Mutating a minibinder against a DUF5672 family protein

The target is a DUF5672 family protein from Betaproteobacteria, or possibly one domain of it.

Target sequence: MLFLSNVTLVAIATTEVEATSMAIKYSCRDIVFGRVLLIANYNPNPNSNEYDFIKIQAFKNISEWGKFVVFELFKFINTDFIILIHADGFIVNSNKWTNNFLNYDYIGSPWPLSKHPIAFRDINGNVCRVGNSVSLRSKIILELPTKLNLKWENFILNFPNEDGYLCAQHKVLLESNGIKFAPLEVAIHFGREFPIPENTGISPFLFHKWEGENKHFPNFSKHKIYIKFFKLIKKLFSKLM

Starting binder: SLAARRKFKRQVMAATAKFFAQLAEVARQRAEAKASGNDNEVTRNELDDKEAAVVESYTIEVEKIMEDYDNS

Here is the predicted structure of the unmutated complex.
């Protein structure tokens, strides 16, 4: 049993809320967090004490979700760190945790290298290798955009993604104010979304979307849930006969 | 063994009874939403999410029951 008393596990969702609650439960099976928080437009398990619930209005789009994460989320956090998860991105290997992760203000799944002149690059054109919204974040980085009076605007390639906003668009500014982004050699053990040369054969602490041949972790999306269910029914019927 | 197979069948029957009861409750809530004029996209999405959660919970529970039986 891993104890992370200075970490809040948090999920923020106004779609796929039931699947998000399943991702919370799965993430907590071998970990005791300082707090577990679901921020959503309804509570799917009102009689459960597995998480604290905060009700919000449904988001109209991803930009509203991202703005909330950057400028509102810190108001609900009373621990030094959070781990932000989604219905399609959550903790799978508790034994891959290392306290070294707590030396950084932001860790997420590595971004692939891109030849695009702007994508996955900071304001100076330098490559950024660490991003992803499924992430560990310090309360310091959660508060800093507000303290710096940053505006939710001028997004790279007009994509209002909060991870790109923090980990690329404003990376240089945040670093100049003391923020430590994890290097690639740390991030490949923390999380995975894209296959990259550097993560071949590595089992990460968490994942987001894990494209390709992922058969090891549950998929809580509704479509995959029904496919898995029907496969189970076939197998169950065979065992009962 | 015979004892292990009886336990397996009992556990599957219990899980399946719970599954159908939970699906019936979702169906009741769908009917209530239509009767009360709340049959809109938001309400339908919420009920679709609840149904999927019932299905996934059953799938996980029965996978565990089958794994335990296979290892018995």
């Amino acid at each position: 049993m891993l104890f992370l008393s200075n970490v809040t596990l948090v999920a923020i969702a106004t779609t796929e809320v039931e699947a998000t609650s399943m991702a919370i439960k799965y993430s907590c099976r071998d970990i005791v967090f300082g707090r577990v928080l679901l921020i959503a437009n309804y509570n799917p398990n009102p009689n459960s004490n597995e998480y604290d619930f905060i009700k919000i209005q449904a988001f109209k789009n991803i930009s509203e979700w991202g703005k909330f994460v950057v400028f509102e989320l810190f108001k609900f956090i009373n621990t030094d760190f959070i781990i932000l998860i989604h219905a399609d991105g959550f903790i799978v290997n508790s034994n891959k945790w290392t306290n070294n992760f707590l030396n950084y203000d932001y860790i997420g799944s590595p971004w692939p290298l891109s030849k695009h002149p702007i994508a996955f690059r900071d304001i100076n054109g330098n490559v950024c290798r660490v991003g992803n919204s499924v992430s560990l974040r310090s309360k310091i980085i959660l508060e800093l955009p507000t303290k710096l009076n940053l505006k939710w605007e001028n997004f790279i390639l007009n994509f209002p993604n909060e991870d790109g906003y923090l980990c690329a668009q404003h990376k240089v500014l945040l670093e100049s104010n003391g923020i430590k982004f994890a290097p690639l050699e740390v991030a490949i053990h923390f999380g995975r979304e894209f296959p990259i040369p550097e993560n071949t054969g590595i089992s990460p602490f968490l994942f987001h979307k894990w494209e390709g041949e992922n058969k090891h972790f549950p998929n809580f999306s509704k479509h995959k849930i029904y496919i898995k269910f029907f496969k189970l029914i076939k197998k169950l019927f065979s065992k009962l006969m | 063994s015979l004892a292990a197979r009886r336990k397996f069948k009992r556990q599957v029957m219990a899980a399946t009874a719970k599954f159908f009861a939970q699906l019936a409750e979702v169906a009741r809530q769908r009917a209530e939403a239509k009767a009360s004029g709340n049959d809109n996209e938001v309400t339908r999405n919420e009920l679709d999410d609840k149904e999927a959660a019932v299905v996934e919970s059953y799938t996980i529970e029965v996978e565990k029951i089958m794994e335990d039986y296979d290892n018995s």

All structures and outcomes here are computed predictions, not experimental measurements.

The first candidate makes the binder mutations K50R and A52K. Lys50 grazes the target's Glu18, and Ala52 rests against its Lys222. The candidate ranks worse than the starting design and has no reliable pose. Lysine at 52 may crowd and repel Lys222, though the pair does not separate the two effects.

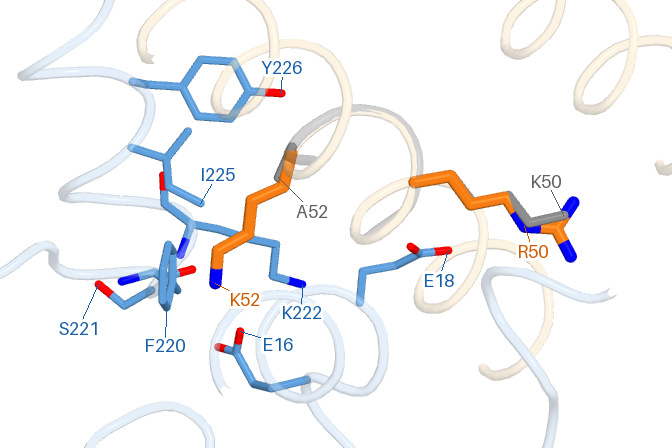
A52K and K50R, overlaid on the earlier pose near target Glu18 and Lys222, with old side chains gray, new ones orange and target residues blue. These views use one predicted model apiece and draw its polar contacts as dashes; the text goes by what most predictions agree on, which may be fewer bonds.

Next comes A52K alone, again replacing the methyl group beside the target's Lys222. It is a poorer predicted binder, also without a dependable pose. This mutation therefore suffices for a loss, probably because a long, positive side chain fits badly beside another lysine.

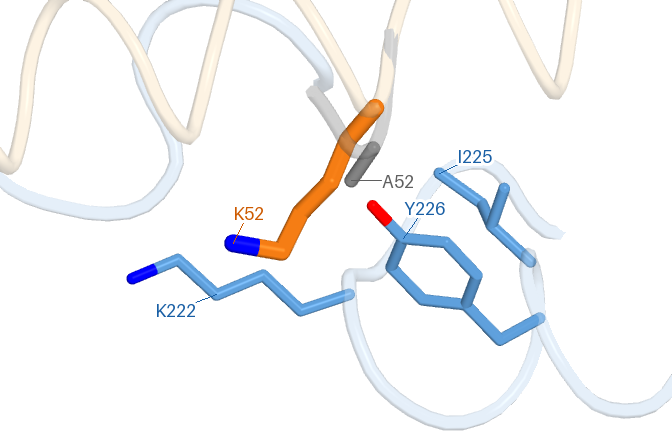
A52K with target Lys222, Ile225 and Tyr226.

E46R, D48S and K50F are tried together. Glu46 lies against the target's Tyr42, while Asp48 and Lys50 only brush its Lys222 and Glu18. The ranking is essentially unchanged, and the starting design remains the incumbent. Ser48 still skims Lys222, while Arg46 and Phe50 make no lasting contact, suggesting that the original side chains contribute little here.

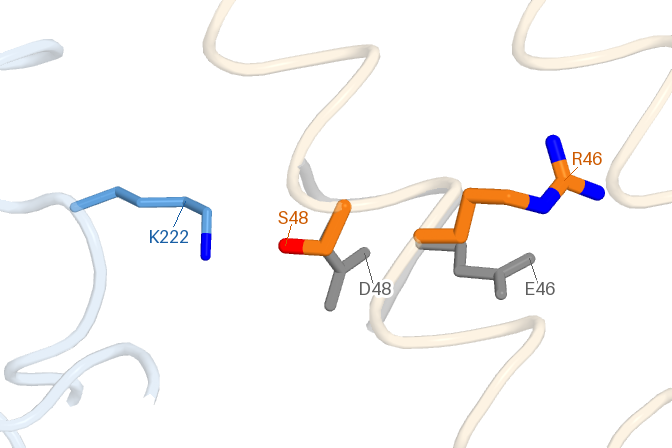
E46R and D48S near target Lys222, with the old binder overlaid on the new pose.

Another candidate pairs K9V, at a residue just reaching the target's Leu240, with E46K, beside its Tyr42. It performs on a par with the incumbent in silico and is not kept. Both contacts persist, so the one with Tyr42 seems indifferent to the sign of the charge.

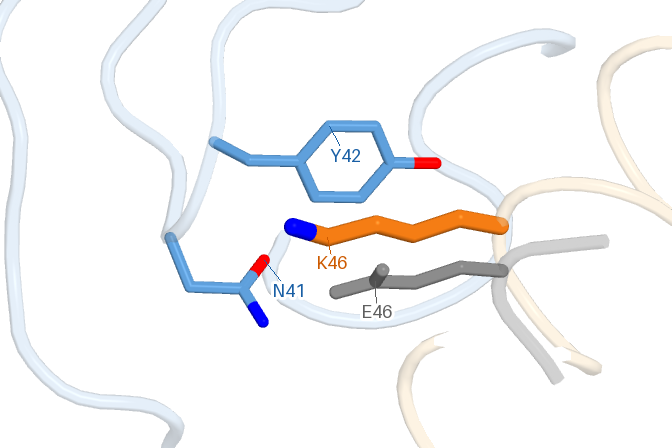
E46K with target Asn41 and Tyr42.

F20L, E46Q and E63G follow. Phe20 has no regular target contact, Glu46 leans on Tyr42, and Glu63 forms a salt bridge with the target's Lys228 while touching its Leu232. The result is a predicted gain and becomes the incumbent. Leu20 stays off the interface, Gln46 keeps Tyr42, and Gly63 gives up the bridge. These contacts do not explain the improvement, and no single mutation can be credited.

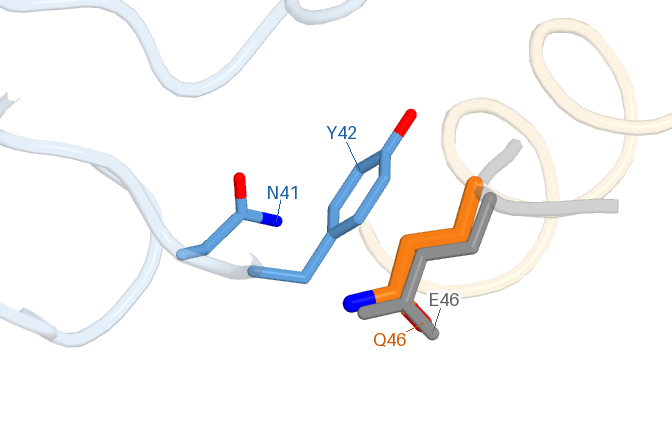
E46Q with target Asn41 and Tyr42.

The next set is E41K, N45A and D49N. Glu41 makes no consistent contact; Asn45 hydrogen-bonds to the backbone of the target's Thr14 and touches its Thr15. Asp49, close to the target's like-charged Glu16, hydrogen-bonds to Tyr42 and pairs with Lys222. This candidate ranks worse. The pose shifts, Ala45 and Gln46 lose their partners, and Asn49 holds only a hydrogen bond to Lys222. Shedding these polar links plausibly outweighs any relief from repulsion.

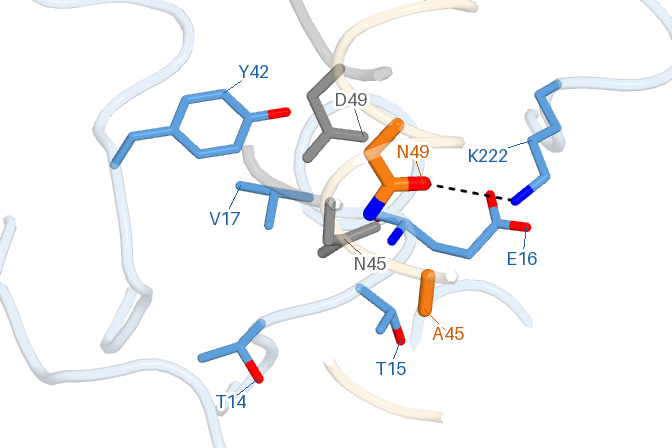
D49N and N45A with target Thr14, Thr15, Glu16, Tyr42 and Lys222.

V62F enlarges a valine that sits against the target's Leu232 and Leu236. The candidate is expected to be a much weaker binder, and no credible pose emerges. Both side chains are nonpolar, so size and shape are the likely problem: a phenyl ring may hold the helices apart.

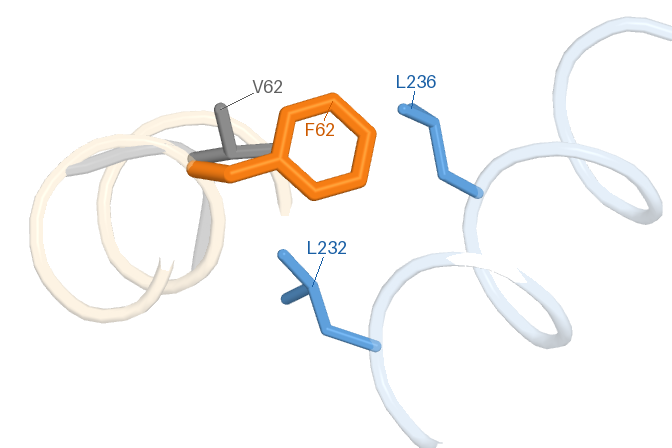
V62F, overlaid on the earlier pose, with target Leu232 and Leu236.

F19T, E51D and E56D each shorten a contacting side chain. Phe19 meets the target's Phe229, Glu51 hydrogen-bonds to its Tyr226, and Glu56 lies along its Ile225. A large predicted loss follows, with no trustworthy pose. The shorter residues may fall short of their partners, but their shares of the loss are unknown.

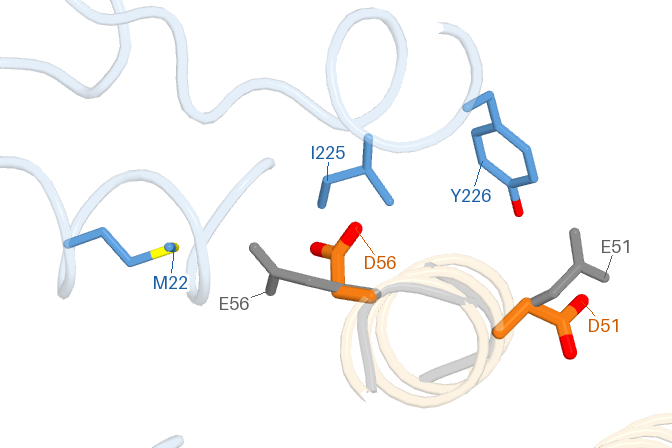
E56D and E51D, overlaid on the earlier pose, with target Met22, Ile225 and Tyr226.

F8Q and Q46H alter residues that rest on the target's Lys239 and Tyr42, respectively. This candidate badly underperforms in silico and lacks a convincing pose. Since position 46 has accepted varied side chains, removal of the Phe8 ring is the likelier cause, although it is not tested alone.

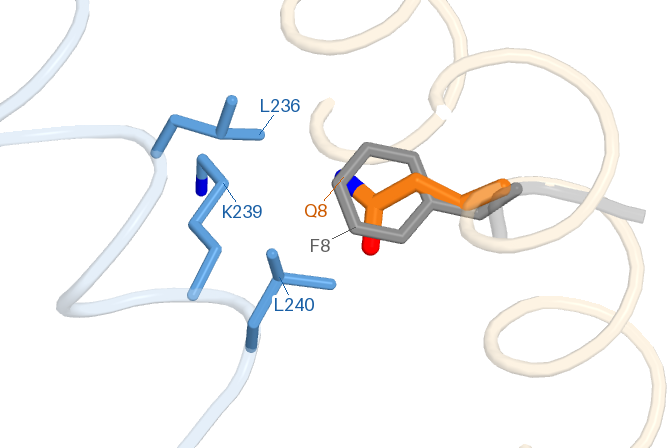
F8Q, overlaid on the earlier pose, with target Leu236, Lys239 and Leu240.

E56Y replaces the glutamate on the target's Ile225, while G63E returns the original residue to a position where glycine scarcely reaches Leu232. The pair is a far better predicted binder and becomes the incumbent. Tyr56 spreads across the target's Met22, Phe220 and Ile225, and Glu63 regains Lys228 and Leu232. Binder Asp49 and Lys50 now engage Glu18, the latter through a salt bridge, while the Asp49 bond to Tyr42 and the Tyr58 contact with Leu232 lapse. A ring should suit the nonpolar patch, and glutamate favors a helix more than glycine does, so both may help.

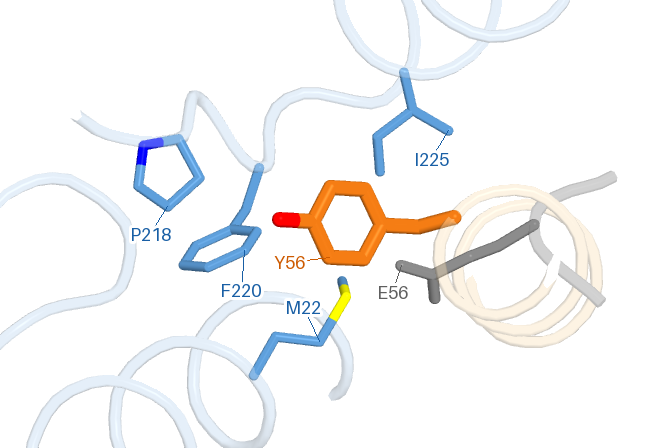
E56Y with target Met22, Pro218, Phe220 and Ile225.

R5D, Y58W and M66Y come next. Arg5 hydrogen-bonds to the backbone of the target's Lys239 and Leu240, Tyr58 touches its Phe229, and Met66 lies across Leu232, Lys235, Leu236 and Lys239. The candidate ranks far worse. Trp58 reaches more of the target helix and Tyr66 adds a hydrogen bond to the Lys235 backbone, but Asp5 disengages and binder Asp70 loses its salt bridge with Lys239. The extra packing may not repay the loss of these polar anchors.

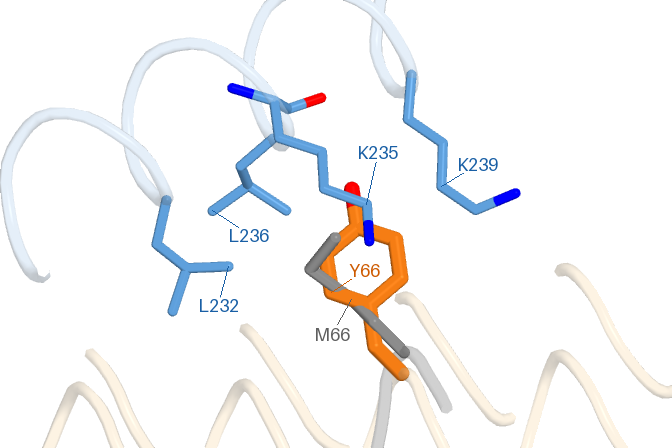
M66Y with target Leu232, Lys235, Leu236 and Lys239.

Y56W, E63L and Y69Q change the ring on the target's Met22, Phe220 and Ile225, the partner of its Lys228, and a residue at the fringe of its Lys239. The outcome is a steep predicted loss. Trp56 extends to Pro218 and Lys228, and Gln69 hydrogen-bonds to Lys239, yet Leu63 keeps only Leu232, and the Arg5 hydrogen bonds and Lys50 salt bridge disappear. Such distant losses suggest that the binder sits less well overall.

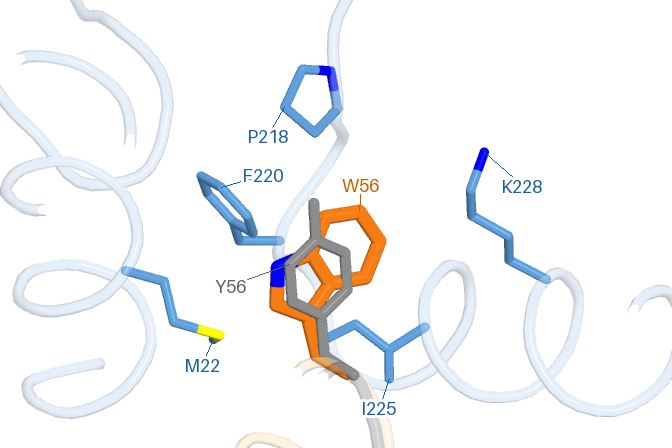
Y56W with target Met22, Pro218, Phe220, Ile225 and Lys228.

V55T swaps a methyl group for a hydroxyl at a residue nestled against the target's Ile225, Tyr226 and Phe229. It outperforms the incumbent in silico and replaces it. Thr55 preserves that packing, while Tyr226 exchanges its hydrogen bond to binder Glu51 for one to the Ala52 backbone. Threonine's similar shape and greater polarity may favor this arrangement.

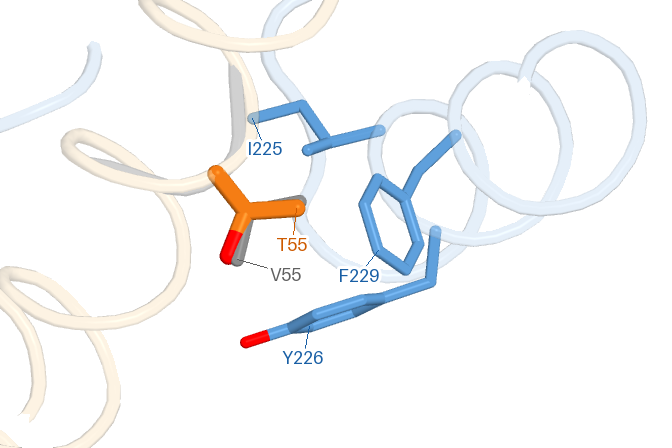
V55T with target Ile225, Tyr226 and Phe229.

D49E, Y56F and E63T alter the partners of the target's Lys222 and Glu18, its Met22–Phe220–Ile225 patch, and its Lys228, respectively. The candidate is a much poorer predicted binder. Phe56 keeps the patch and Glu51 regains Tyr226, but Thr63 drops its salt bridge. Glu49 leaves Lys222 to bond with the target's Val17 backbone, lying against Glu16 and Glu18. Lost charge pairing and acidic crowding are plausible causes.

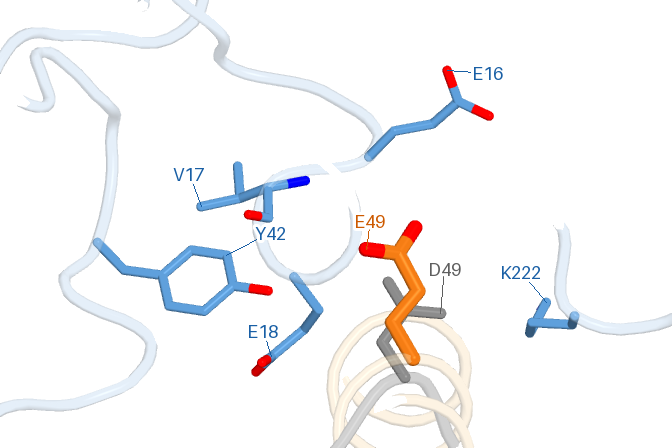
D49E with target Glu16, Val17, Glu18, Tyr42 and Lys222.

F19Y and Q46P modify the residues touching the target's Phe229 and Tyr42. This candidate ranks worse, although both contacts survive and so offer no explanation. Proline may strain the binder's helix, or the added hydroxyl may be poorly accommodated.

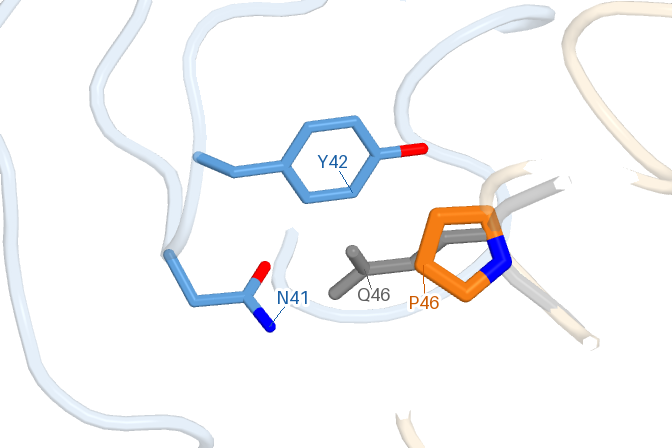
Q46P with target Asn41 and Tyr42.

The best design overall is the V55T incumbent, which also carries F20L, E46Q and E56Y. It ranks far better than the start and has a confidently predicted interface.

Final binder: SLAARRKFKRQVMAATAKFLAQLAEVARQRAEAKASGNDNEVTRNQLDDKEAAVTYSYTIEVEKIMEDYDNS

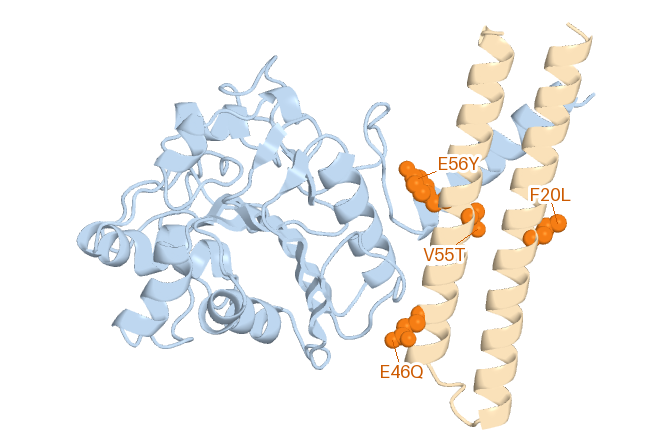
The final complex, with the target pale blue, the binder pale orange and side chains that differ from the start as orange spheres.

The predictions favor close nonpolar packing along the target helix from Ile225 to Leu240, supplied by binder Phe8, Val12, Phe19, Tyr58, Thr59, Val62 and Met66. Position 55 does better with threonine than valine, and the best design places a tyrosine at 56 over the target's Met22, Phe220 and Ile225. Polar links border this surface: binder Asp49 to Lys222, Lys50 to Glu18, Asp70 to Lys239, Arg5 to the backbone of Lys239 and Leu240, and Glu63 to Lys228, though one gain comes without that last bridge.

Position 46 appears tolerant of either charge or none, whereas 52 seems to need a small side chain and 62 a compact nonpolar one. The clearest things to avoid are lysine at 52 and phenylalanine at 62. Combined mutations also caution against shrinking the rings at 8 and 19, replacing Asp49, or accepting larger aromatic contacts at the expense of polar anchors.